The target is an Arm DNA-binding domain-containing protein from Bacteroidaceae.

Target sequence: MKATIKIELRKDYATKEGKQMVCLRYTAYRRSTLISMNIAVYPKHWNKVSNTVRGSEPRCYYYNKAISEVYQKADTIVMENFFTPLPIPQFLERLKDKHHGNTDFYIFIENEIERLSLKTWGN

Starting nanobody, numbered sequentially along the chain: QVQLVESGGGLVQAGGSLRLSCAASGFIDVVWRMEWYRQAPGKEREGVGFRSFNGHGTRYADSVKGRFTISRDNAKNTVYLQMNSLKPEDTAVYYCNVGVLGIGDEDDDYWGQGTQVTVSA

Backbone model:
């Protein structure tokens, strides 16, 4: 079984100003969770191909640096557990652990069950 | 958009060798991590091994260690799995995956069709 991570813009919620939250999605054992990075951007400033903030956002350098740091920490955890992926609770514990680096981000944990057949039917 | 095409599978007797290929298209630049997985009938997909050029090294599942080797060509867009001393328990569909410098996965778990390896006694 493979665990995956993805940086994405959360589409199901926007601020009053129309900004959307940048999140890390962790998927393992057919379940996934979203982890908020406390970074909100207008969708027009989001590059869906590279999953980064465009230069049109004035804070793009700082946002992309924070995004890269969270992604690298998550990737390290995934690769350390390549043959036996961590279940979501253990992944979240490891991601919050300061031994893997310093991260100052809000964690918004949303457990959902994702099945390939549900995506096929529900889409 | 990323497309991975596995090839090189087939029927082989126990003790034989096969070399699987993974051709990647739609990548911008450099493959920095190569991963192989397999799925036997009625079982979950499992990791076979990975090779990384950006700090995680190379690791293989205990069941294949010493027999399988992950490599790439100099063009860095084709990945190989050399499988030696094959056993009937290596019978599975084999899948590759690749890491590219931060270019996102897309909406779903992307898997190609894989390549069938069948090892007869």
């Amino acid at each position: 079984m493979k665990a995956t991570i993805k940086i994405e813009l959360r589409k199901d919620y926007a601020t009053k100003e129309g900004k959307q939250m940048v999140c890390l999605r962790y998927t393992a054992y057919r379940r996934s969770t979203l982890i908020s990075m406390n970074i909100a951007v207008y969708p027009k400033h989001w590059n869906k191909v590279s999953n980064t903030v465009r230069g049109s956002e004035p804070r793009c350098y700082y946002y992309n640096k924070a995004i890269s740091e969270v992604y690298q920490k998550a990737d390290t955890i995934v690769m350390e557990n390549f043959f036996t992926p961590l279940p979501i609770p253990q992944f979240l514990e490891r991601l919050k652990d300061k031994h893997h680096g310093n991260t100052d981000f809000y964690i918004f944990i949303e457990n959902e069950i994702e099945r390939l057949s549900l995506k096929t039917w529900g889409n | 958009q990323v497309q991975l095409v596995e090839s090189g599978g087939g029927l082989v007797q126990a003790g034989g060798s096969l070399r699987l290929s993974c051709a990647a298209s739609g990548f911008i630049d450099v493959v920095w991590r190569m991963e192989w997985y397999r799925q036997a009938p009625g079982k979950e997909r499992e990791g076979v091994g990975f090779r990384s050029f950006n700090g995680h090294g190379t690791r293989y599942a205990d069941s294949v260690k010493g027999r399988f080797t992950i490599s790439r060509d100099n063009a860095k867009n084709t990945v190989y799995l050399q499988m030696n001393s094959l056993k009937p328990e290596d019978t599975a569909v084999y899948y590759c995956n690749v890491g590219v410098l931060g270019i996102g996965d897309e909406d779903d778990d992307y898997w190609g069709q894989g390549t069938q390896v069948t090892v007869s006694a």

However plausible they look, all structures and binding effects here are computed, not measured.

Problem: What happens with serine in place of the nanobody's Gly47, threonine in place of Ile103, asparagine in place of Asp108 and methionine in place of Asp109? Framework Gly47 grazes target Phe82 and Phe83; of the others, all in the CDR3 loop, only Asp109 reaches the target, at Thr4.

Solution: Predicted affinity decreases sharply. No reliable pose emerges, so contacts cannot explain why.

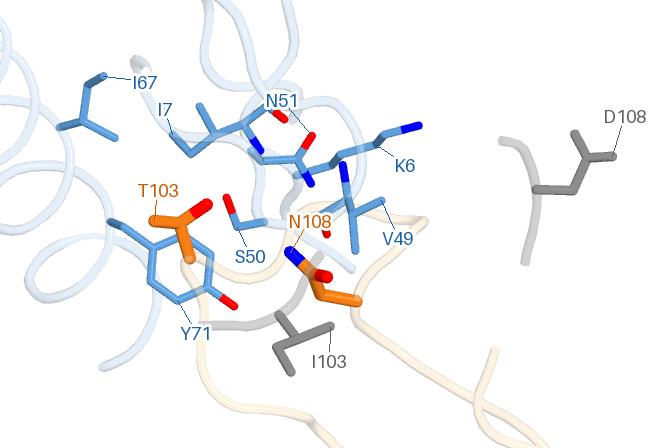
Thr103 and Asn108 overlaid near target Asn51 and Tyr71, with old side chains gray, new ones orange and target residues blue. The close-ups each come from a single predicted structure, whose polar contacts are dashed; some don't hold up in repeat predictions, and the text doesn't count them.

Problem: How does CDR3 take aspartate in place of both Gly102 and Gly104, glutamate in place of Asp105 and valine in place of Asp109? Gly102 has no steady partner, while the others skim the target: Gly104 at Val49 to Asn51, Asp105 at Ile5, Lys6 and Asn51, and Asp109 at Thr4.

Solution: Predicted affinity holds about level, and the starting design stays. In a shifted pose, Val109 rests against target Lys2, but the added acids find no real partners.

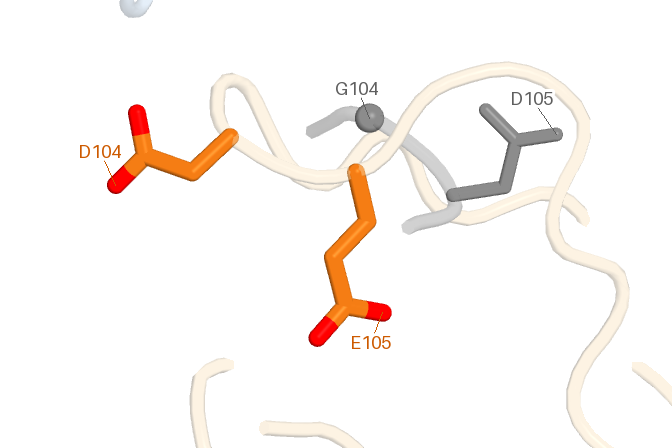
Asp104 and Glu105, with no target residue close enough to draw.

Problem: What about alanine in place of Gly49, isoleucine in place of Asp105 and asparagine in place of Glu106? Framework Gly49 brushes the target's Phe82 and Phe83, and both acids brush its Lys6.

Solution: Predicted affinity decreases steeply. Without a trustworthy pose, no single mutation can be blamed.

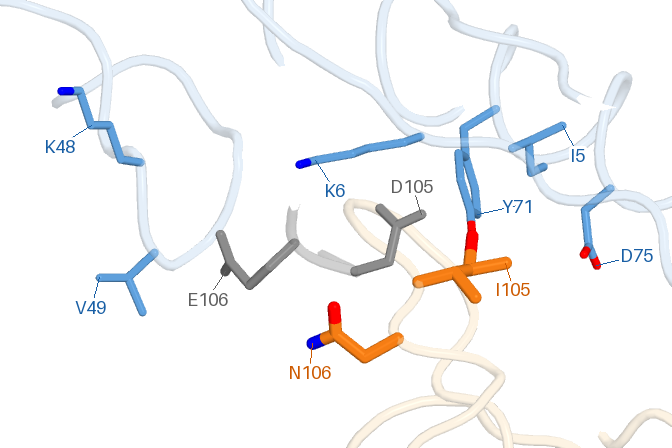
Ile105 and Asn106 near target Lys6 and Tyr71.

Problem: Next, what of tyrosine in place of Val48, histidine in place of Gly104, tryptophan in place of Asp105 and glutamine in place of Asp107? Val48 borders the target's two phenylalanines, Gly104 and Asp105 skim its Asn51, and Asp107 forms a salt bridge with its Lys6.

Solution: A large decrease in predicted affinity follows, with no dependable pose. Added bulk or the removed charge could be responsible.

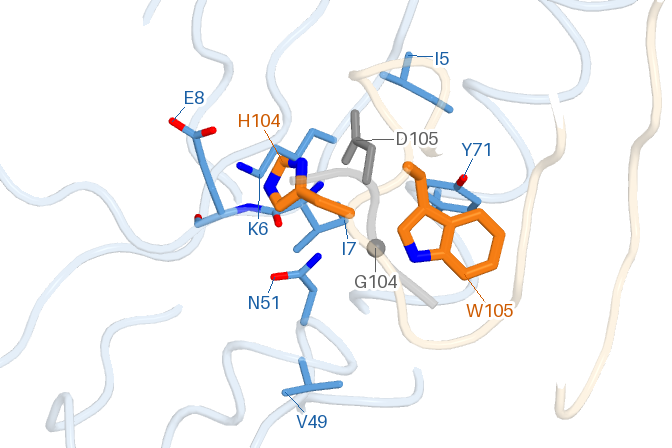
Trp105 and His104 overlaid near target Lys6, Asn51 and Tyr71.

Problem: How does the nanobody respond to aspartate in place of Val48 and glutamate in place of both Asp105 and Asp108? The first two touch the target lightly, and Asp108 has no steady contact.

Solution: Predicted affinity decreases greatly, and the pose is uncertain. Glu105 appeared in a neutral mutant, so suspicion leans toward Asp48, a charge where the fold usually buries a hydrophobic residue.

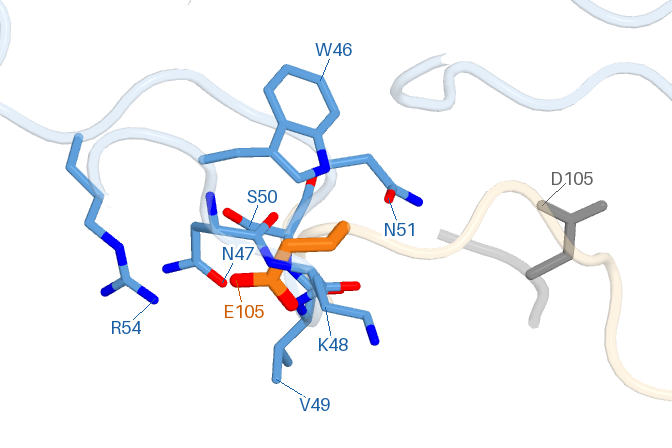
Glu105 overlaid near target Lys48, Val49 and Asn51.

Problem: What follows from tryptophan in place of Glu46, phenylalanine in place of Gly47, lysine in place of Phe50 and tyrosine in place of Asp109? Phe50, in CDR2, lies against target Met79 and Phe82; the others graze target Met1, the phenylalanine pair and Thr4, respectively.

Solution: Predicted affinity decreases heavily. No credible pose remains, though lysine is plausibly a poor match for that oily patch.

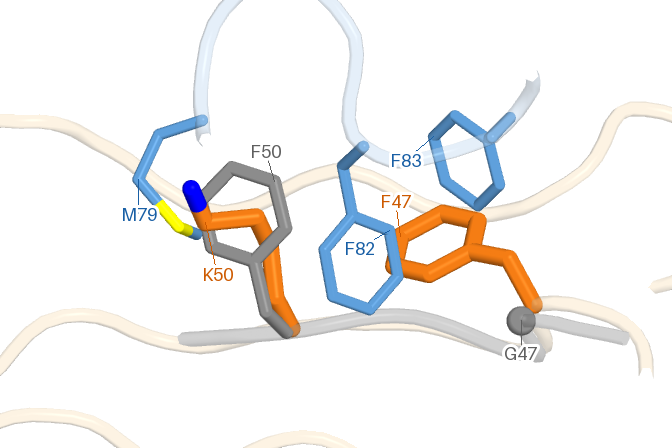
Lys50 and Phe47 overlaid beside target Met79, Phe82 and Phe83.

Problem: What comes of methionine in place of Val48, proline in place of Gly49 and arginine in place of Asp105? The framework pair borders target Phe82 and Phe83, and Asp105 sits near target Lys6.

Solution: The mutant shows a steep decrease in predicted affinity and no convincing pose. Proline may disrupt the framework strand, but its effect is not isolated.

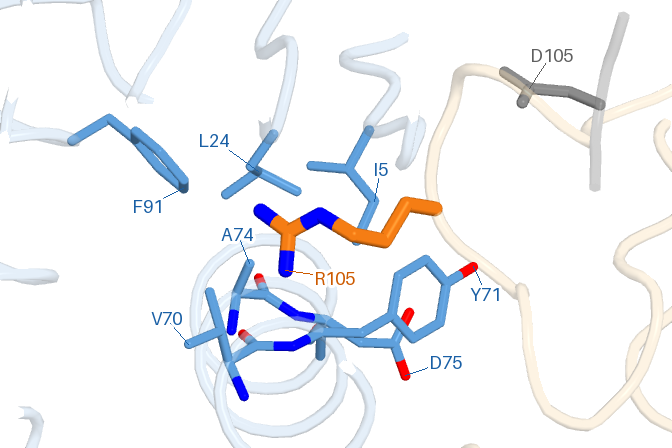
Arg105 overlaid near target Tyr71 and Asp75.

Problem: How does the framework take leucine in place of Glu46, valine in place of Gly47, glutamate in place of Val48 and methionine in place of Gly49? Glu46 grazes target Met1, and the rest graze target Phe82 and Phe83.

Solution: Predicted affinity decreases sharply, leaving no reliable pose. With only this stretch changed, it seems sensitive despite its light contacts.

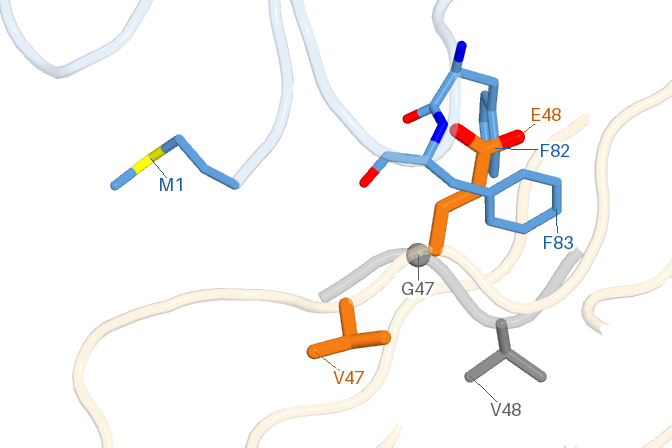
Glu48 and Val47 overlaid near target Met1, Phe82 and Phe83.

Problem: And tyrosine in place of Gly47, leucine in place of Val48, tryptophan in place of Asn97 and isoleucine in place of Gly104? The first two skim the target's phenylalanines, Asn97 its Lys2, and Gly104 its Val49 to Asn51.

Solution: Here predicted affinity decreases greatly, with the pose unresolved. Every Gly47 replacement so far accompanies such a loss, suggesting little room there.

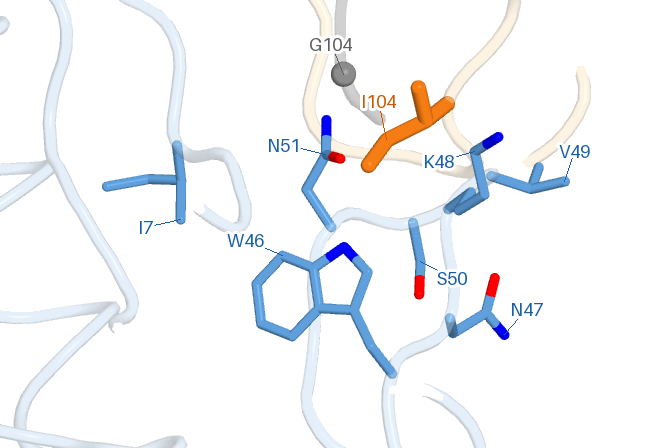
Ile104 overlaid near target Val49, Ser50 and Asn51.

Problem: What do valine in place of Gly104 and serine in place of both Asp105 and Asp108 do? Gly104 and Asp105 lightly touch target Asn51 and nearby residues; Asp108 has no regular partner.

Solution: Predicted affinity is essentially unchanged, and the starting design remains the running best. Ser105 hydrogen-bonds to target Asn51 and meets Lys6 and Tyr71, while Val104 skims Ile7 and Ile67. These contacts may be too slight to matter.

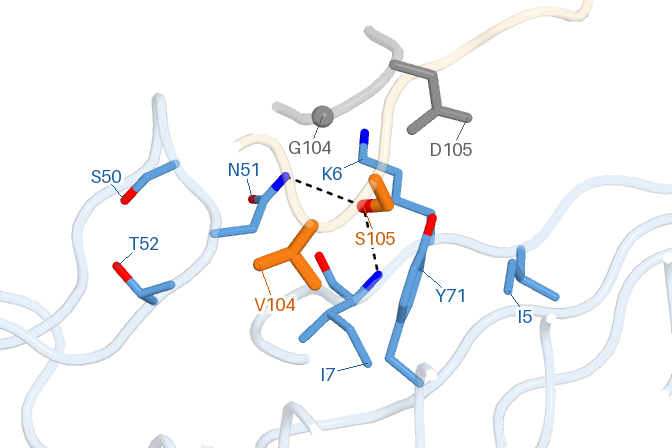
Val104 and Ser105 beside target Lys6, Asn51 and Tyr71.

Problem: What happens with leucine in place of Val48, isoleucine in place of Asp105, asparagine in place of Glu106 and threonine in place of Asp108? Val48 brushes the target's phenylalanines, Asp105 and Glu106 brush its Lys6, and Asp108 makes no steady contact.

Solution: Predicted affinity increases greatly, and this mutant becomes the running best. The pose shifts, nestling Ile105 against target Ile7, Asn51, Ser68 and Tyr71, with a backbone-to-backbone hydrogen bond to Ser50. Asn106 lies against target Lys6 and hydrogen-bonds to the Ile7 backbone, although the nanobody's Arg33 loses its salt bridge to target Asp75.

A hydrophobic side chain probably suits the Ile7 and Tyr71 surface better than an acid. Yet the same Ile105 and Asn106 fared badly alongside Ala49, without Leu48 and Thr108, so context matters.

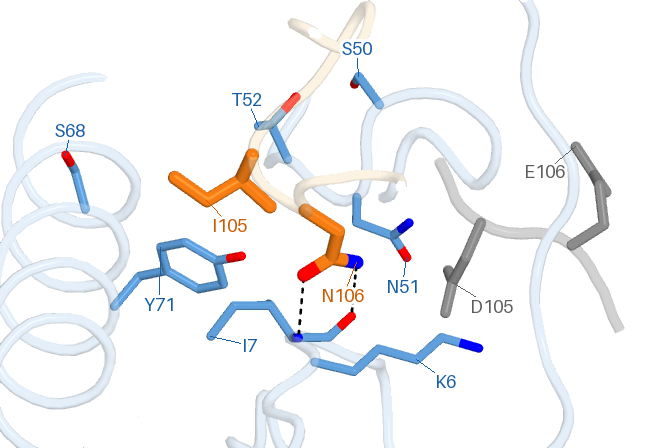
Ile105 and Asn106 with target Lys6, Ile7, Ser50 and Tyr71.

Problem: How does this design take leucine in place of both Gly47 and Ile105, isoleucine in place of Gly102 and glutamate in place of Asp109? Ile105 sits against target Ile7 and Tyr71, Gly47 and Asp109 graze the target, and Gly102 has no steady partner.

Solution: Predicted affinity decreases steeply, and no dependable pose survives. Gly47 is again replaced, so Leu105 cannot be judged alone.

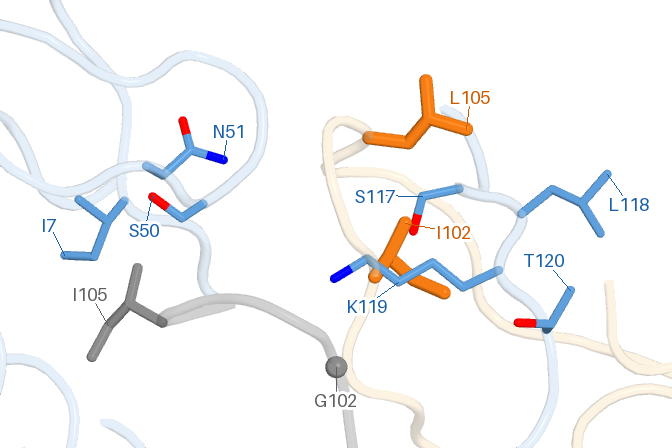
Leu105 and Ile102 overlaid near target Ile7, Ser50 and Asn51.

Problem: What about leucine in place of Ile28, valine in place of Ile105, tyrosine in place of Asn106 and asparagine in place of Asp109? Ile28, in CDR1, touches target Trp121, Ile105 and Asn106 both engage target Ile7, and Asp109 skims target Lys2.

Solution: The decrease in predicted affinity is large. In a shifted pose, Leu28 leaves target Trp121, Val105 keeps Ile7 and Tyr71 but loses Ser68, and Tyr106 lacks the bond to Ile7. The nanobody's His56 also loses its bond to target Asp75. Together these losses probably outweigh Arg33's restored salt bridge.

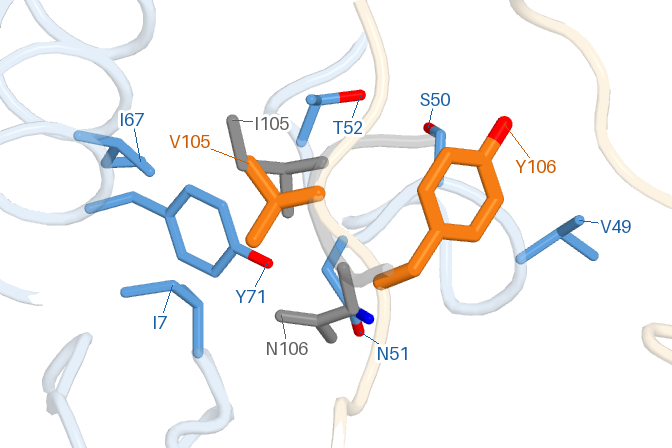
Val105 and Tyr106 near target Ile7, Asn51 and Tyr71.

Problem: What results from alanine in place of Gly99, glycine in place of Ile103 and proline in place of Asp107? Gly99 has no steady contact, Ile103 leans on target Val49, and Asp107 hydrogen-bonds to target Tyr71 while sitting near target Asp75.

Solution: Predicted affinity increases, making this the running best. The pose shifts, with Pro107 against target Tyr71 and Ile105 now reaching Ile67. Target Asp75 gains a salt bridge from the nanobody's Arg33 and a hydrogen bond from its Asn54. Relieving the repulsion between aspartates plausibly helps, and proline may steady the loop, though the three mutations share the credit.

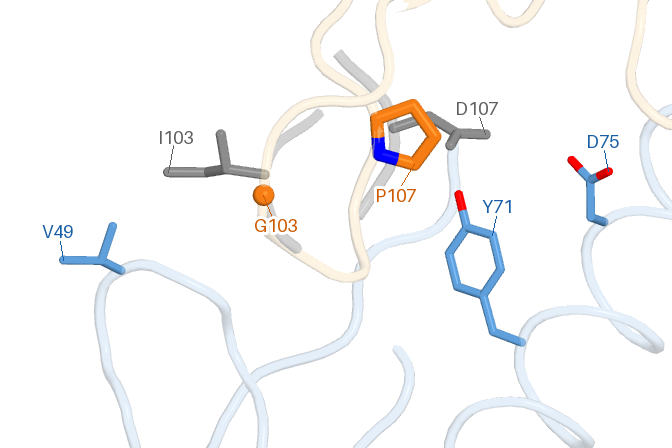
Pro107 and Gly103 with target Val49, Tyr71 and Asp75.

Problem: What do glycine in place of Ile105, serine in place of Asn106 and glutamate in place of Pro107 bring? The old residues together cover target Lys6, Ile7, Ile67 and Tyr71.

Solution: Predicted affinity decreases sharply. As the pose moves, Gly105 and Ser106 keep only glancing contacts. Glu107 hydrogen-bonds to target Tyr71 but returns a negative charge beside Asp75, probably compounding the lost packing.

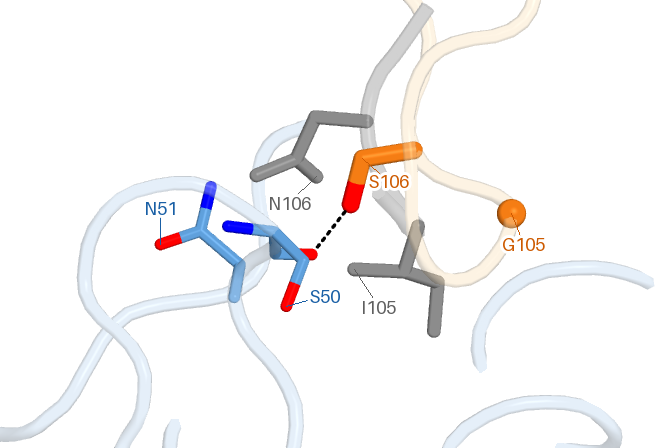
Gly105 and Ser106 near target Ser50 and Asn51.

Problem: How about valine in place of Leu48, serine in place of Gly49 and phenylalanine in place of Asn106? The framework pair grazes target Phe83, and Asn106 bonds to the target's Ile7 backbone.

Solution: This time predicted affinity decreases, though not drastically. Phe106 contacts target Ile7, Asn51, Ile67 and Tyr71 but cannot make asparagine's hydrogen bond. Ile105 loses target Ile7 and its Ser50 bond, suggesting that the ring competes for its space.

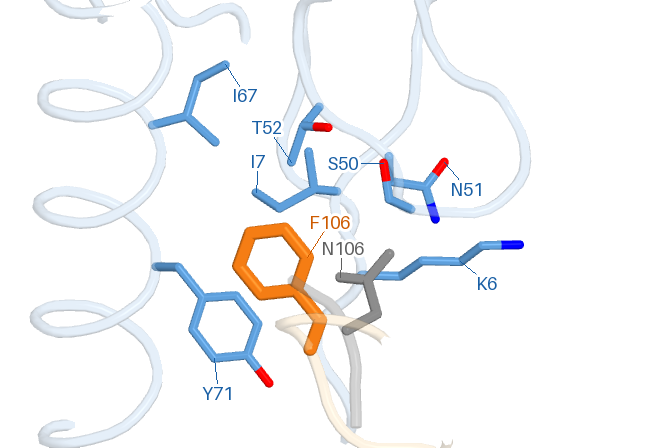
Phe106 among target Ile7, Asn51, Ile67 and Tyr71.

Problem: What happens with aspartate in place of Asn54, glycine in place of Ile105 and serine in place of both Asn106 and Asp109? Asn54, in CDR2, hydrogen-bonds to target Asp75, the middle pair holds target Ile7, and Asp109 forms a salt bridge with target Lys2.

Solution: Predicted affinity decreases. Asp54 faces the like-charged target Asp75, which loses its bond to the nanobody's His56. The Ile7 contacts and position 109's salt bridge also vanish, and each loss may contribute.

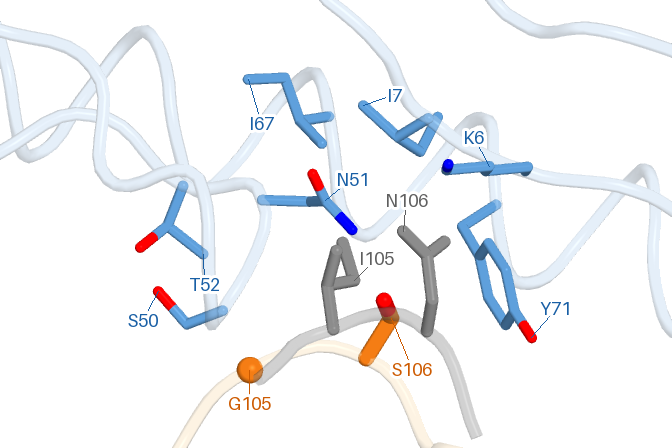
Gly105 and Ser106 near target Ile7, Asn51 and Tyr71.

The best design overall, with far higher predicted affinity than the start, carries Leu48, Ala99, Gly103, Ile105, Asn106, Pro107 and Thr108.

Final sequence: QVQLVESGGGLVQAGGSLRLSCAASGFIDVVWRMEWYRQAPGKEREGLGFRSFNGHGTRYADSVKGRFTISRDNAKNTVYLQMNSLKPEDTAVYYCNVAVLGGGINPTDYWGQGTQVTVSA

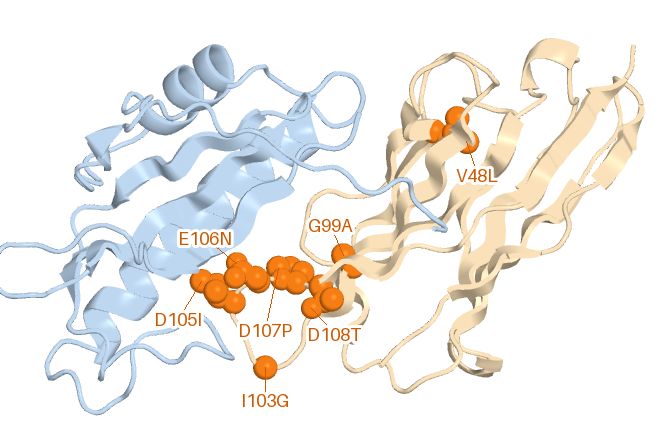
The final complex, target pale blue and nanobody pale orange, with changed side chains as orange spheres.

The predictions favor a CDR3 with isoleucine at 105 against the target's Ile7, Ile67 and Tyr71, asparagine at 106 bonding to its Ile7 backbone, and uncharged proline at 107 on its Tyr71. On the nanobody's other contact surface, Tyr37, Phe50, Arg59 and Ala61 cover the target's hydrophobic Met79, Phe82 and Phe83. Target Asp75 takes a positive charge and hydrogen bonds from Arg33, Asn54 and His56, while target Lys2 pairs with the acids Glu35 and Asp109.

Although mutations were never tested singly, the predictions argue against replacing Gly47 or Gly49, putting charges at 48 or 50, shrinking 105, placing a ring at 106, or bringing acids near the target's Asp75.